# Mutating a nanobody against a CobW C-terminal domain-containing protein

The target was a CobW C-terminal domain-containing protein from Synechococcus.

Target sequence: MVKLDGVWDRQTLEALLRQQFTAMGLLRAKGYAAIAGKSLPLMIQAVGPRLETWYQARSDYRGGLTLVLIGLAVDPAPLRTALRDLRLPPS

Starting nanobody, numbered sequentially along its chain: QVQLVESGGGLVQPGGSLRLSCAASRSIFGILPIGWYRQAPGKERESVASHYISGLTVYADSVKGRFTISRDNAKNTVYLQMNSLKPEDTAVYYCTTFVATAIGKSWGQGTQVTVSS

Co-folded model of the target and the binder:
């Protein structure tokens, strides 16, 4: 599981996730992320090569990013580092 | 595979200007975020300016209002315009993309900027 504080640029986040989920051989991913300029979280779901995202209210949302990764021998640490590097600075 | 090459560094007096270039080996417009970083002697590498895929630009507080990141798609080049340079801006400057190295950043040789009277 990857959990980070902060906000992301939607297009940059989606490009990273498409590249990394393919490279990691990921079976499934599920979670959400805070997006710059949006009050609702971006919901994230990946099944095989397909990444789907949409904005949706959720009562337990407190900001940031949370991703659960499912796959064979998946190491989340490189993805966590890349996501940390891509989050927007606080302002 | 994308290769990024920094150039345009040099020696300049305080208050001067330089424009750094980050040339890409292929078109990257709209598909890769680009960041400028710098490392001064004895200090950790720090982010200076970033250009995200949406077009959003972000600057470190220490350079805001003085530095401008821009992109020229026809030349496959990202620029860092540095104005009102200060001795504290002395560093090796690097450009990289967060996504092209898959997991981590790949650092080139960089380009030296020296601000001294």
């Amino acid at each position: 599981m990857v959990k980070l504080d902060g906000v992301w640029d939607r297009q940059t986040l989606e490009a990273l996730l498409r590249q990394q989920f393919t490279a990691m051989g990921l079976l499934r991913a599920k979670g959400y992320a805070a997006i710059a300029g949006k009050s609702l979280p971006l919901m994230i779901q990946a099944v095989g090569p397909r990444l789907e995202t949409w904005y949706q209210a959720r009562s337990d949302y407190r900001g940031g990013l949370t991703l659960v990764l499912i796959g064979l021998a998946v190491d989340p640490a490189p993805l966590r580092t890349a996501l940390r590097d891509l989050r927007l600075p606080p302002s | 595979q994308v290769q990024l090459v920094e150039s345009g560094g040099g020696l300049v007096q305080p208050g001067g200007s330089l424009r750094l270039s980050c040339a890409a080996s292929r078109s990257i417009f709209g598909i890769l975020p680009i960041g400028w970083y710098r490392q001064a002697p004895g200090k950790e590498r720090e982010s200076v300016a970033s250009h995200y895929i949406s077009g959003l630009t972000v600057y470190a507080d220490s350079v805001k209002g003085r530095f401008t990141i821009s992109r020229d798609n026809a030349k496959n080049t990202v620029y860092l315009q540095m104005n009102s340079l200060k001795p504290e801006d002395t560093a090796v400057y690097y450009c990289t993309t967060f996504v092209a190295t898959a997991i981590g950043k790949s650092w080139g040789q960089g380009t030296q900027v020296t601000v001294s009277s």

Every structure and binding outcome described here was predicted by computation, and none was measured.

## P33R and A100L

The first variant combined P33R in CDR1 with A100L in CDR3, and predicted affinity rose. Proline had rested against target T12 and L86, whereas the longer arginine donated a hydrogen bond to the backbone of target D85. Leucine reached target Q20, where alanine had made no lasting contact.

The nanobody also shifted: its L32 met target L16 and its F98 met target A82 and D85, while its Y52 left target D9 and T12 and its I53 lost a backbone hydrogen bond to T12. The added reach of either side chain may have helped. Both mutations entered the baseline, the best design so far.

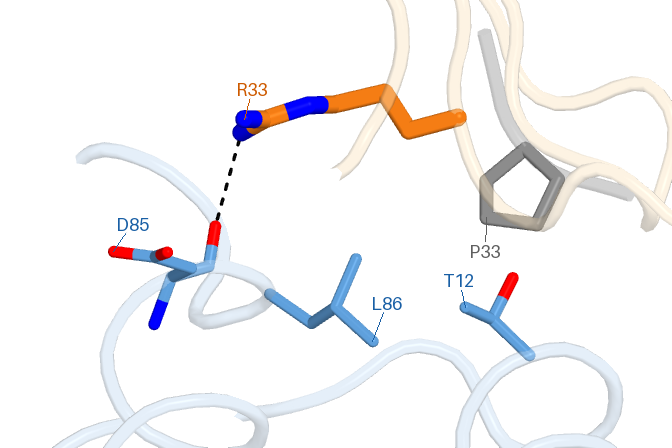
P33R beside target T12, D85 and L86, with the old side chain gray, the new one orange and target residues blue. Only one of the repeated predictions is pictured each time, with dashes for its possible hydrogen bonds; the description keeps to bonds found in a majority of the models.

## L32M and I53K

Predicted affinity fell sharply with L32M in CDR1 and I53K in CDR2. The leucine had lain against helical target residues A15, L16 and L86, and the isoleucine against target T12. The variant could not be placed reliably, so its contacts were unknown. A flexible methionine or a charged lysine may have suited this largely nonpolar surface poorly.

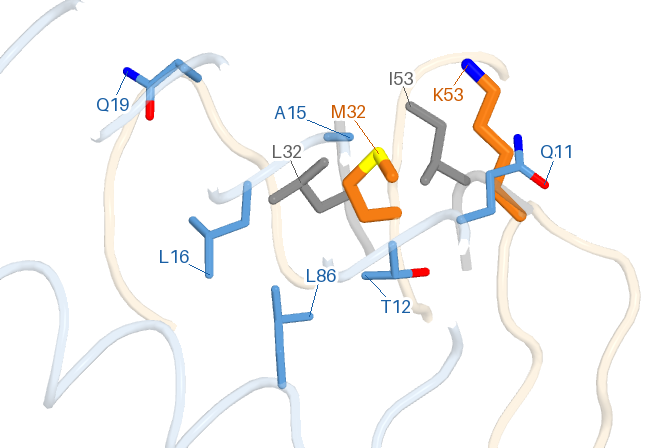
L32M and I53K with target Q11, T12, A15, L16, Q19 and L86.

## L32Y, S54K and T101Q

L32Y, S54K and T101Q changed one residue in each CDR, and predicted affinity fell steeply. No dependable binding arrangement emerged. Tyrosine may have crowded leucine's place against target A15, L16 and L86. Lysine, despite its complementary charge, was perhaps too long to replace the serine that hydrogen-bonded to target D9 and touched Q11. Binder T101 had only grazed target T81.

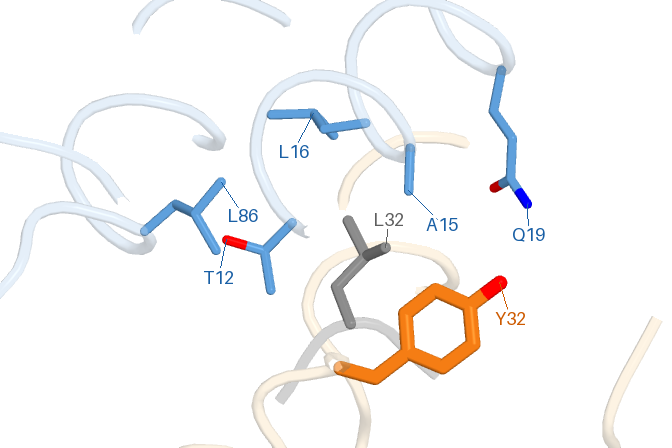
L32Y with target T12, A15, L16, Q19 and L86.

## I103A

With the single CDR3 mutation I103A, predicted affinity rose. Neither side chain touched the target consistently, so direct contacts did not explain the gain. Elsewhere, binder R33 and Y52 settled against target L86, while binder L100 left target Q20. Removing a bulky, branched side chain may have let the loop and its neighbours sit more comfortably. I103A joined the baseline.

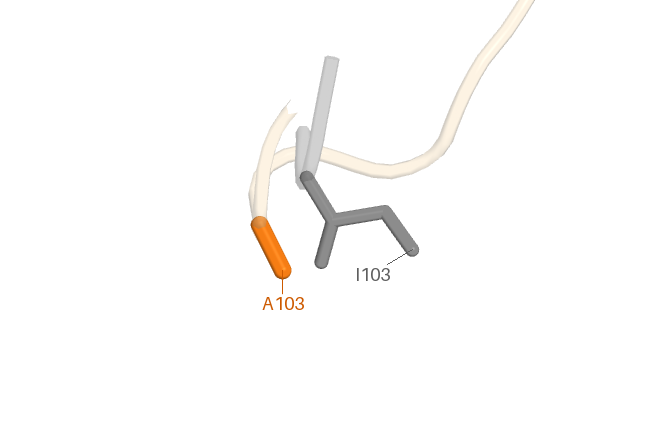
I103A, with the old binder laid onto the new pose and no target residue near enough to draw.

## Y52M and S54N

The CDR2 pair Y52M and S54N brought a large fall in predicted affinity. Tyrosine had covered target L86 and L88, and serine had hydrogen-bonded to target D9 and T12. The variant gave no trustworthy complex. Methionine is hydrophobic and asparagine can form hydrogen bonds, so the result suggested that shape mattered as well as chemical class at one or both positions.

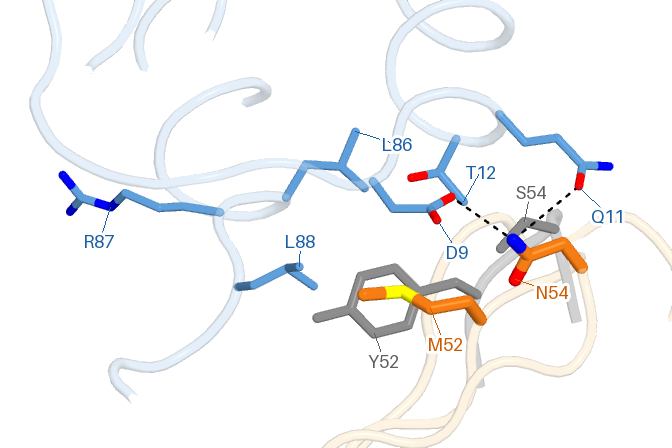
Y52M and S54N with target D9, Q11, T12, L86, R87 and L88.

## Y52W and K105S

When Y52W in CDR2 was paired with K105S in CDR3, predicted affinity fell. Tryptophan retained tyrosine's contacts with target L86 and L88 and added T12. Serine gave up lysine's salt bridge to target D85 and found no stable partner. Either the larger ring or the lost charge pair could have been responsible, and the baseline stayed unchanged.

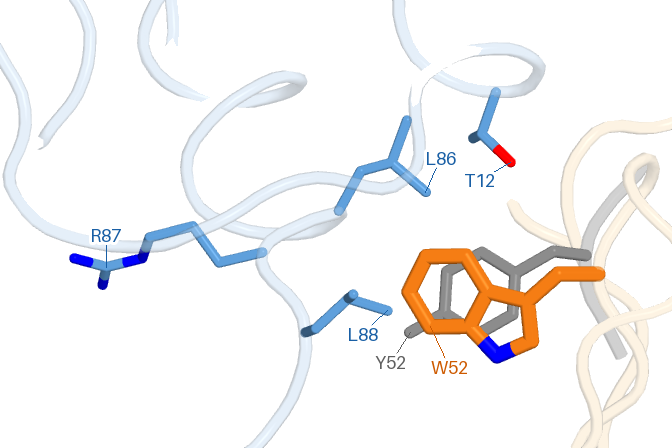
Y52W with target T12, L86, R87 and L88.

## G30Y, S54N and V58W

Predicted affinity fell far below the baseline with G30Y in CDR1 and S54N and V58W in CDR2. The glycine backbone had hydrogen-bonded to target Q19, serine had bonded to target D9 and T12, and valine had leaned on target P89. All three replacements were larger, making crowding plausible, but the variant's placement was too uncertain to locate a clash.

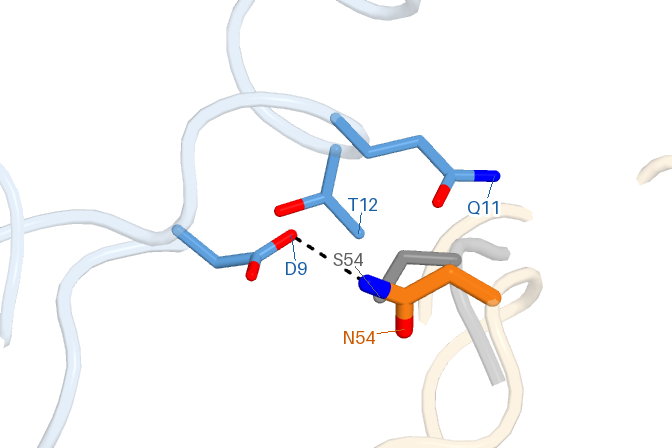
S54N with target D9, Q11 and T12.

## Y52F and S54R

Together, Y52F and S54R in CDR2 made predicted affinity fall sharply. Phenylalanine preserved the ring that had met target L86 and L88, removing only its hydroxyl. Arginine put a long, charged side chain where serine had fitted beside target D9, Q11 and T12. No reliable complex formed. As with lysine, offering a positive charge to target D9 was not enough.

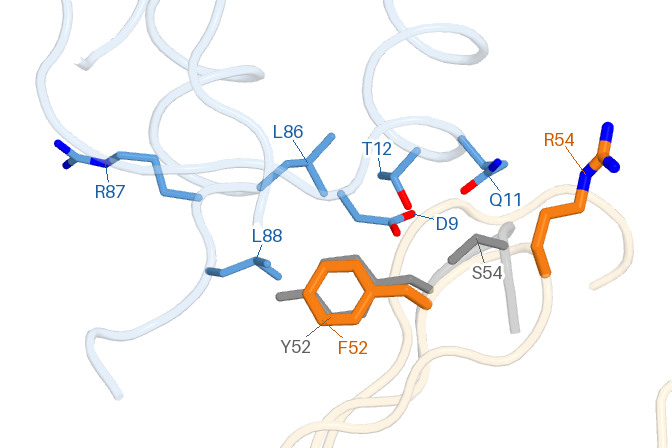
Y52F and S54R with target D9, Q11, T12, L86, R87 and L88.

## S54Y, L56W and V58P

A steep fall in predicted affinity followed S54Y, L56W and V58P, all in CDR2. Large rings replaced the hydrogen-bonding serine and a leucine that had touched target D9 and L88. Proline, which restricts the backbone and lacks an amide hydrogen, replaced the valine beside target P89. Bulk or backbone distortion might explain why the nanobody had no well-defined position.

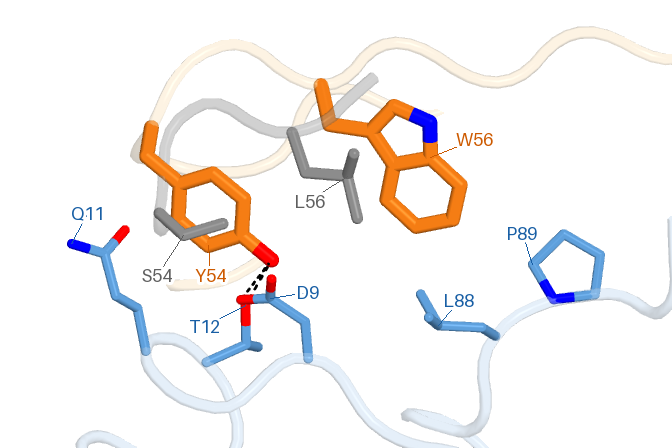
S54Y and L56W with target D9, Q11, T12, L88 and P89.

## F98Y

F98Y added a hydroxyl to a CDR3 ring, and predicted affinity fell. Both rings lay against A82, D85 and L86 on a target helix. The losses came elsewhere: binder G30's hydrogen bond to target Q19, binder Y52's contact with target L86 and binder K105's salt bridge to target D85. Although binder L100 gained target L16, accommodating the polar hydroxyl apparently disturbed the wider interface.

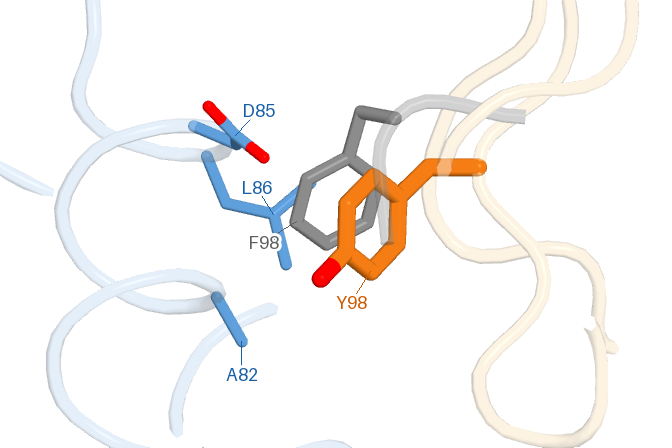
F98Y with target A82, D85 and L86.

## I53S

Predicted affinity fell greatly with I53S alone. This CDR2 isoleucine had pressed against target T12, and the serine variant had no convincing bound arrangement. Serine offers little nonpolar surface to cover a threonine's methyl group, so the modest-looking contact may have been an anchor. Isoleucine may also have supported the loop's shape.

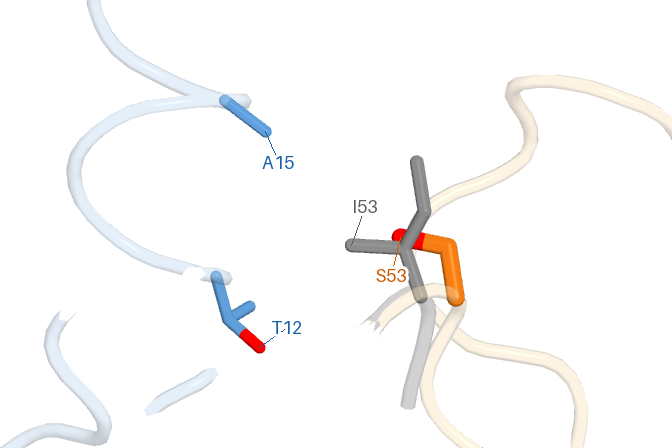
I53S with target T12 and A15.

## V99D, T101G and K105S

The next variant carried V99D, T101G and K105S in CDR3, and its predicted affinity rose. Binder position 99 lacked a persistent target contact before and after, while the new glycine just brushed target Q19. Serine replaced lysine's salt bridge to target D85 with a hydrogen bond.

Binder L32 moved from target L16 to T12, binder Y52 regained target D9, and framework S47 met target P89. Binder G30 lost its bond to target Q19, and binder R33 left target L86, though it formed a salt bridge with D85 in this design. Because K105S had also appeared in an unfavorable variant, the gain may have depended on the accompanying loop changes. All three mutations entered the baseline.

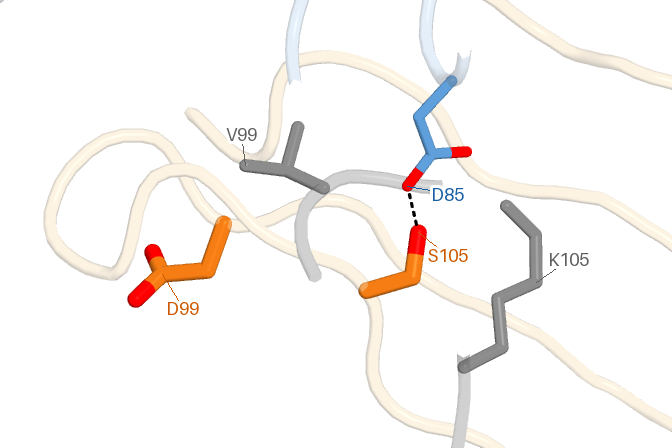
K105S and V99D with target D85, the old binder laid onto the new pose.

## Y52F and I53L

Against this baseline, predicted affinity fell sharply with Y52F and I53L in CDR2. Tyrosine had contacted target D9, T12 and L88, and isoleucine target Q11 and T12. Merely removing a hydroxyl and moving a methyl branch left the binding mode unresolved. This suggested a closely fitted loop, although the two effects could not be separated.

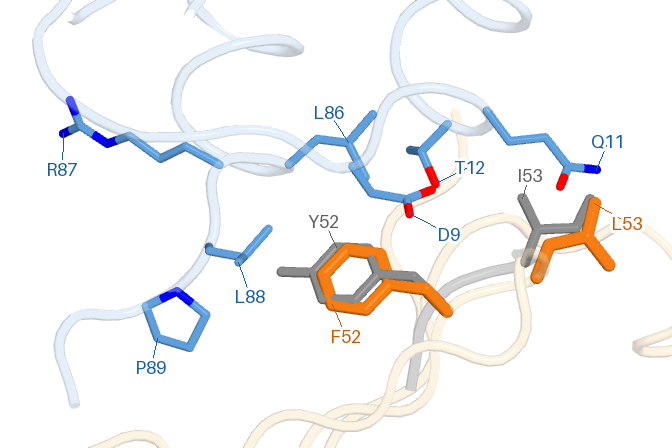
Y52F and I53L laid onto the earlier design's pose, with target residues including D9, Q11, T12 and L88.

## I53S on the updated baseline

I53S was tried with the altered CDR3 in place, and predicted affinity again fell steeply. Isoleucine now touched both Q11 and T12 of the target, and serine once more gave no reliable complex. The same result in two backgrounds strengthened the case for nonpolar bulk here.

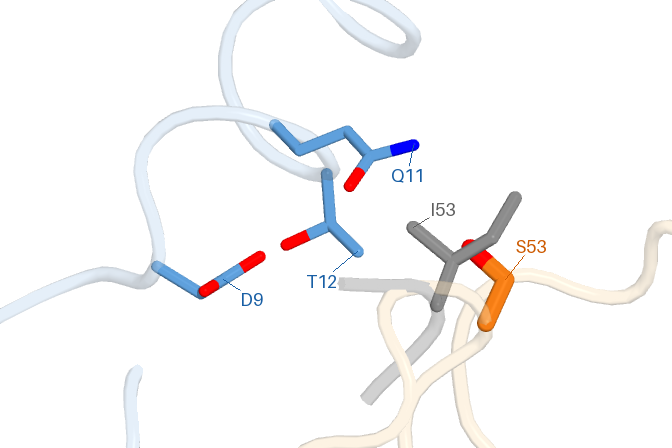
I53S with target D9, Q11 and T12.

## F98I

The CDR3 mutation F98I produced a large fall in predicted affinity. Phenylalanine had spanned target L16, A82, D85 and L86, whereas isoleucine reached only D85 and L86. Binder L32 regained target L16, but binder R33 lost its salt bridge to target D85, and binder S47 and Y52 left target P89 and D9, respectively. Hydrophobicity alone seemed insufficient, probably because the broad ring bridged two target helices.

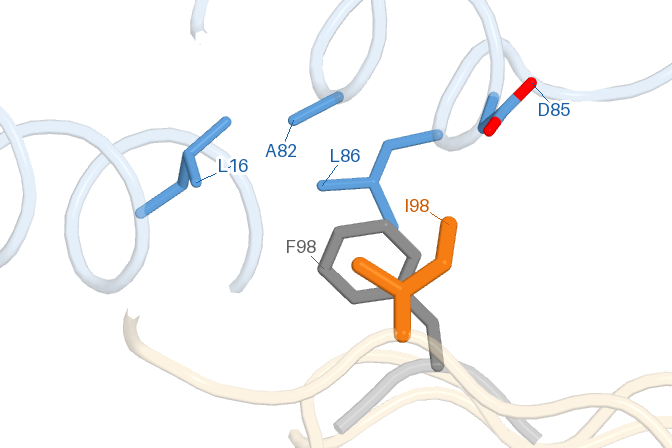
F98I with target L16, A82, D85 and L86.

## S50A, I53L and F98Y

With S50A and I53L in CDR2 and F98Y in CDR3, predicted affinity fell greatly. Alanine lost serine's faint contact with target P89. Leucine kept target Q11 and T12 and added a backbone hydrogen bond to T12, while tyrosine kept target A82, D85 and L86 but lost L16.

Binder L32 and R33 gained contacts, yet target D85 lost both its salt bridge to binder R33 and its hydrogen bond to binder S105. This resembled the disruption from F98Y alone, although the other mutations may have contributed.

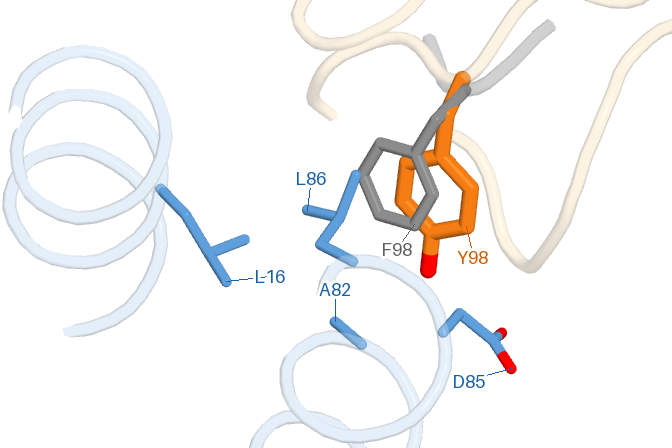
F98Y with target L16, A82, D85 and L86.

## Y52T, Y59N and F98I

Predicted affinity fell sharply when Y52T and Y59N in CDR2 accompanied F98I in CDR3. Smaller side chains replaced both the tyrosine against target D9, T12 and L88 and the phenylalanine spanning the target helices. Binder Y59 had made no sustained contact. No credible complex emerged, and since F98I was already costly alone, the share of the other mutations remained unknown.

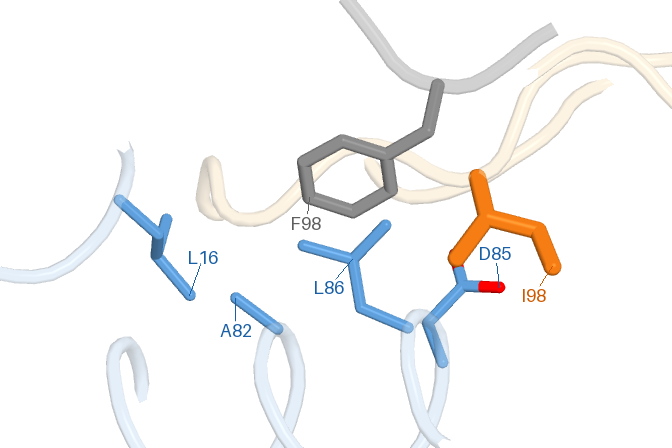
F98I laid onto the earlier design's pose, with target L16, A82, D85 and L86.

## The design with P33R, V99D, A100L, T101G, I103A and K105S

The best design carried these six mutations. Its predicted affinity had risen far above that of the starting nanobody, although confidence in the modelled interface was only moderate.

Final sequence: QVQLVESGGGLVQPGGSLRLSCAASRSIFGILRIGWYRQAPGKERESVASHYISGLTVYADSVKGRFTISRDNAKNTVYLQMNSLKPEDTAVYYCTTFDLGAAGSSWGQGTQVTVSS

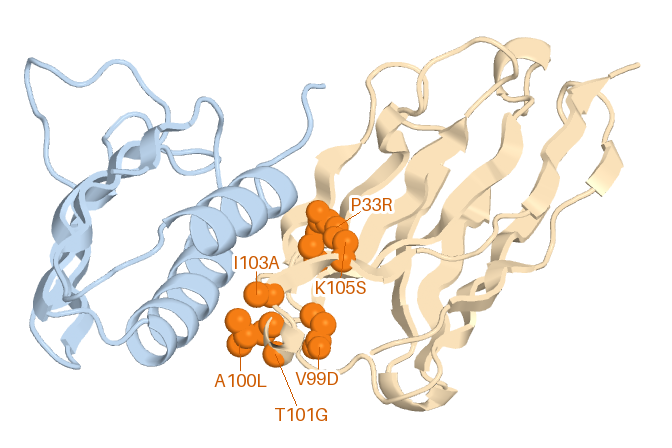
The final complex, with the target pale blue, the binder pale orange and side chains that differ from the start as orange spheres.

## What the predictions favored

Along the target's helices, the predictions favored nonpolar cover bordered by polar partners for target D85. Binder F98 spanned target L16, A82, D85 and L86, and both tyrosine and isoleucine were poorer there. Binder L32 covered target T12 and L86, and binder L100 met target A15 and Q19. Binder R33 and S105 supplied charge and hydrogen bonding to target D85, although neither mutation was tested alone. Away from direct contact, alanine was preferred to isoleucine at binder position 103.

In CDR2, the predictions favored the original residues: aromatic Y52 against target D9, T12 and L88, branched and nonpolar I53 against target Q11 and T12, small S54 hydrogen-bonding to target D9, and aliphatic L56 and V58 along the target loop containing L88 and P89. The clearest changes to avoid were serine at binder position 53 and removal or hydroxylation of the ring at binder position 98. Every variant that enlarged binder S54 or replaced binder Y52 also lost predicted affinity, but each carried other mutations, so those preferences were less certain.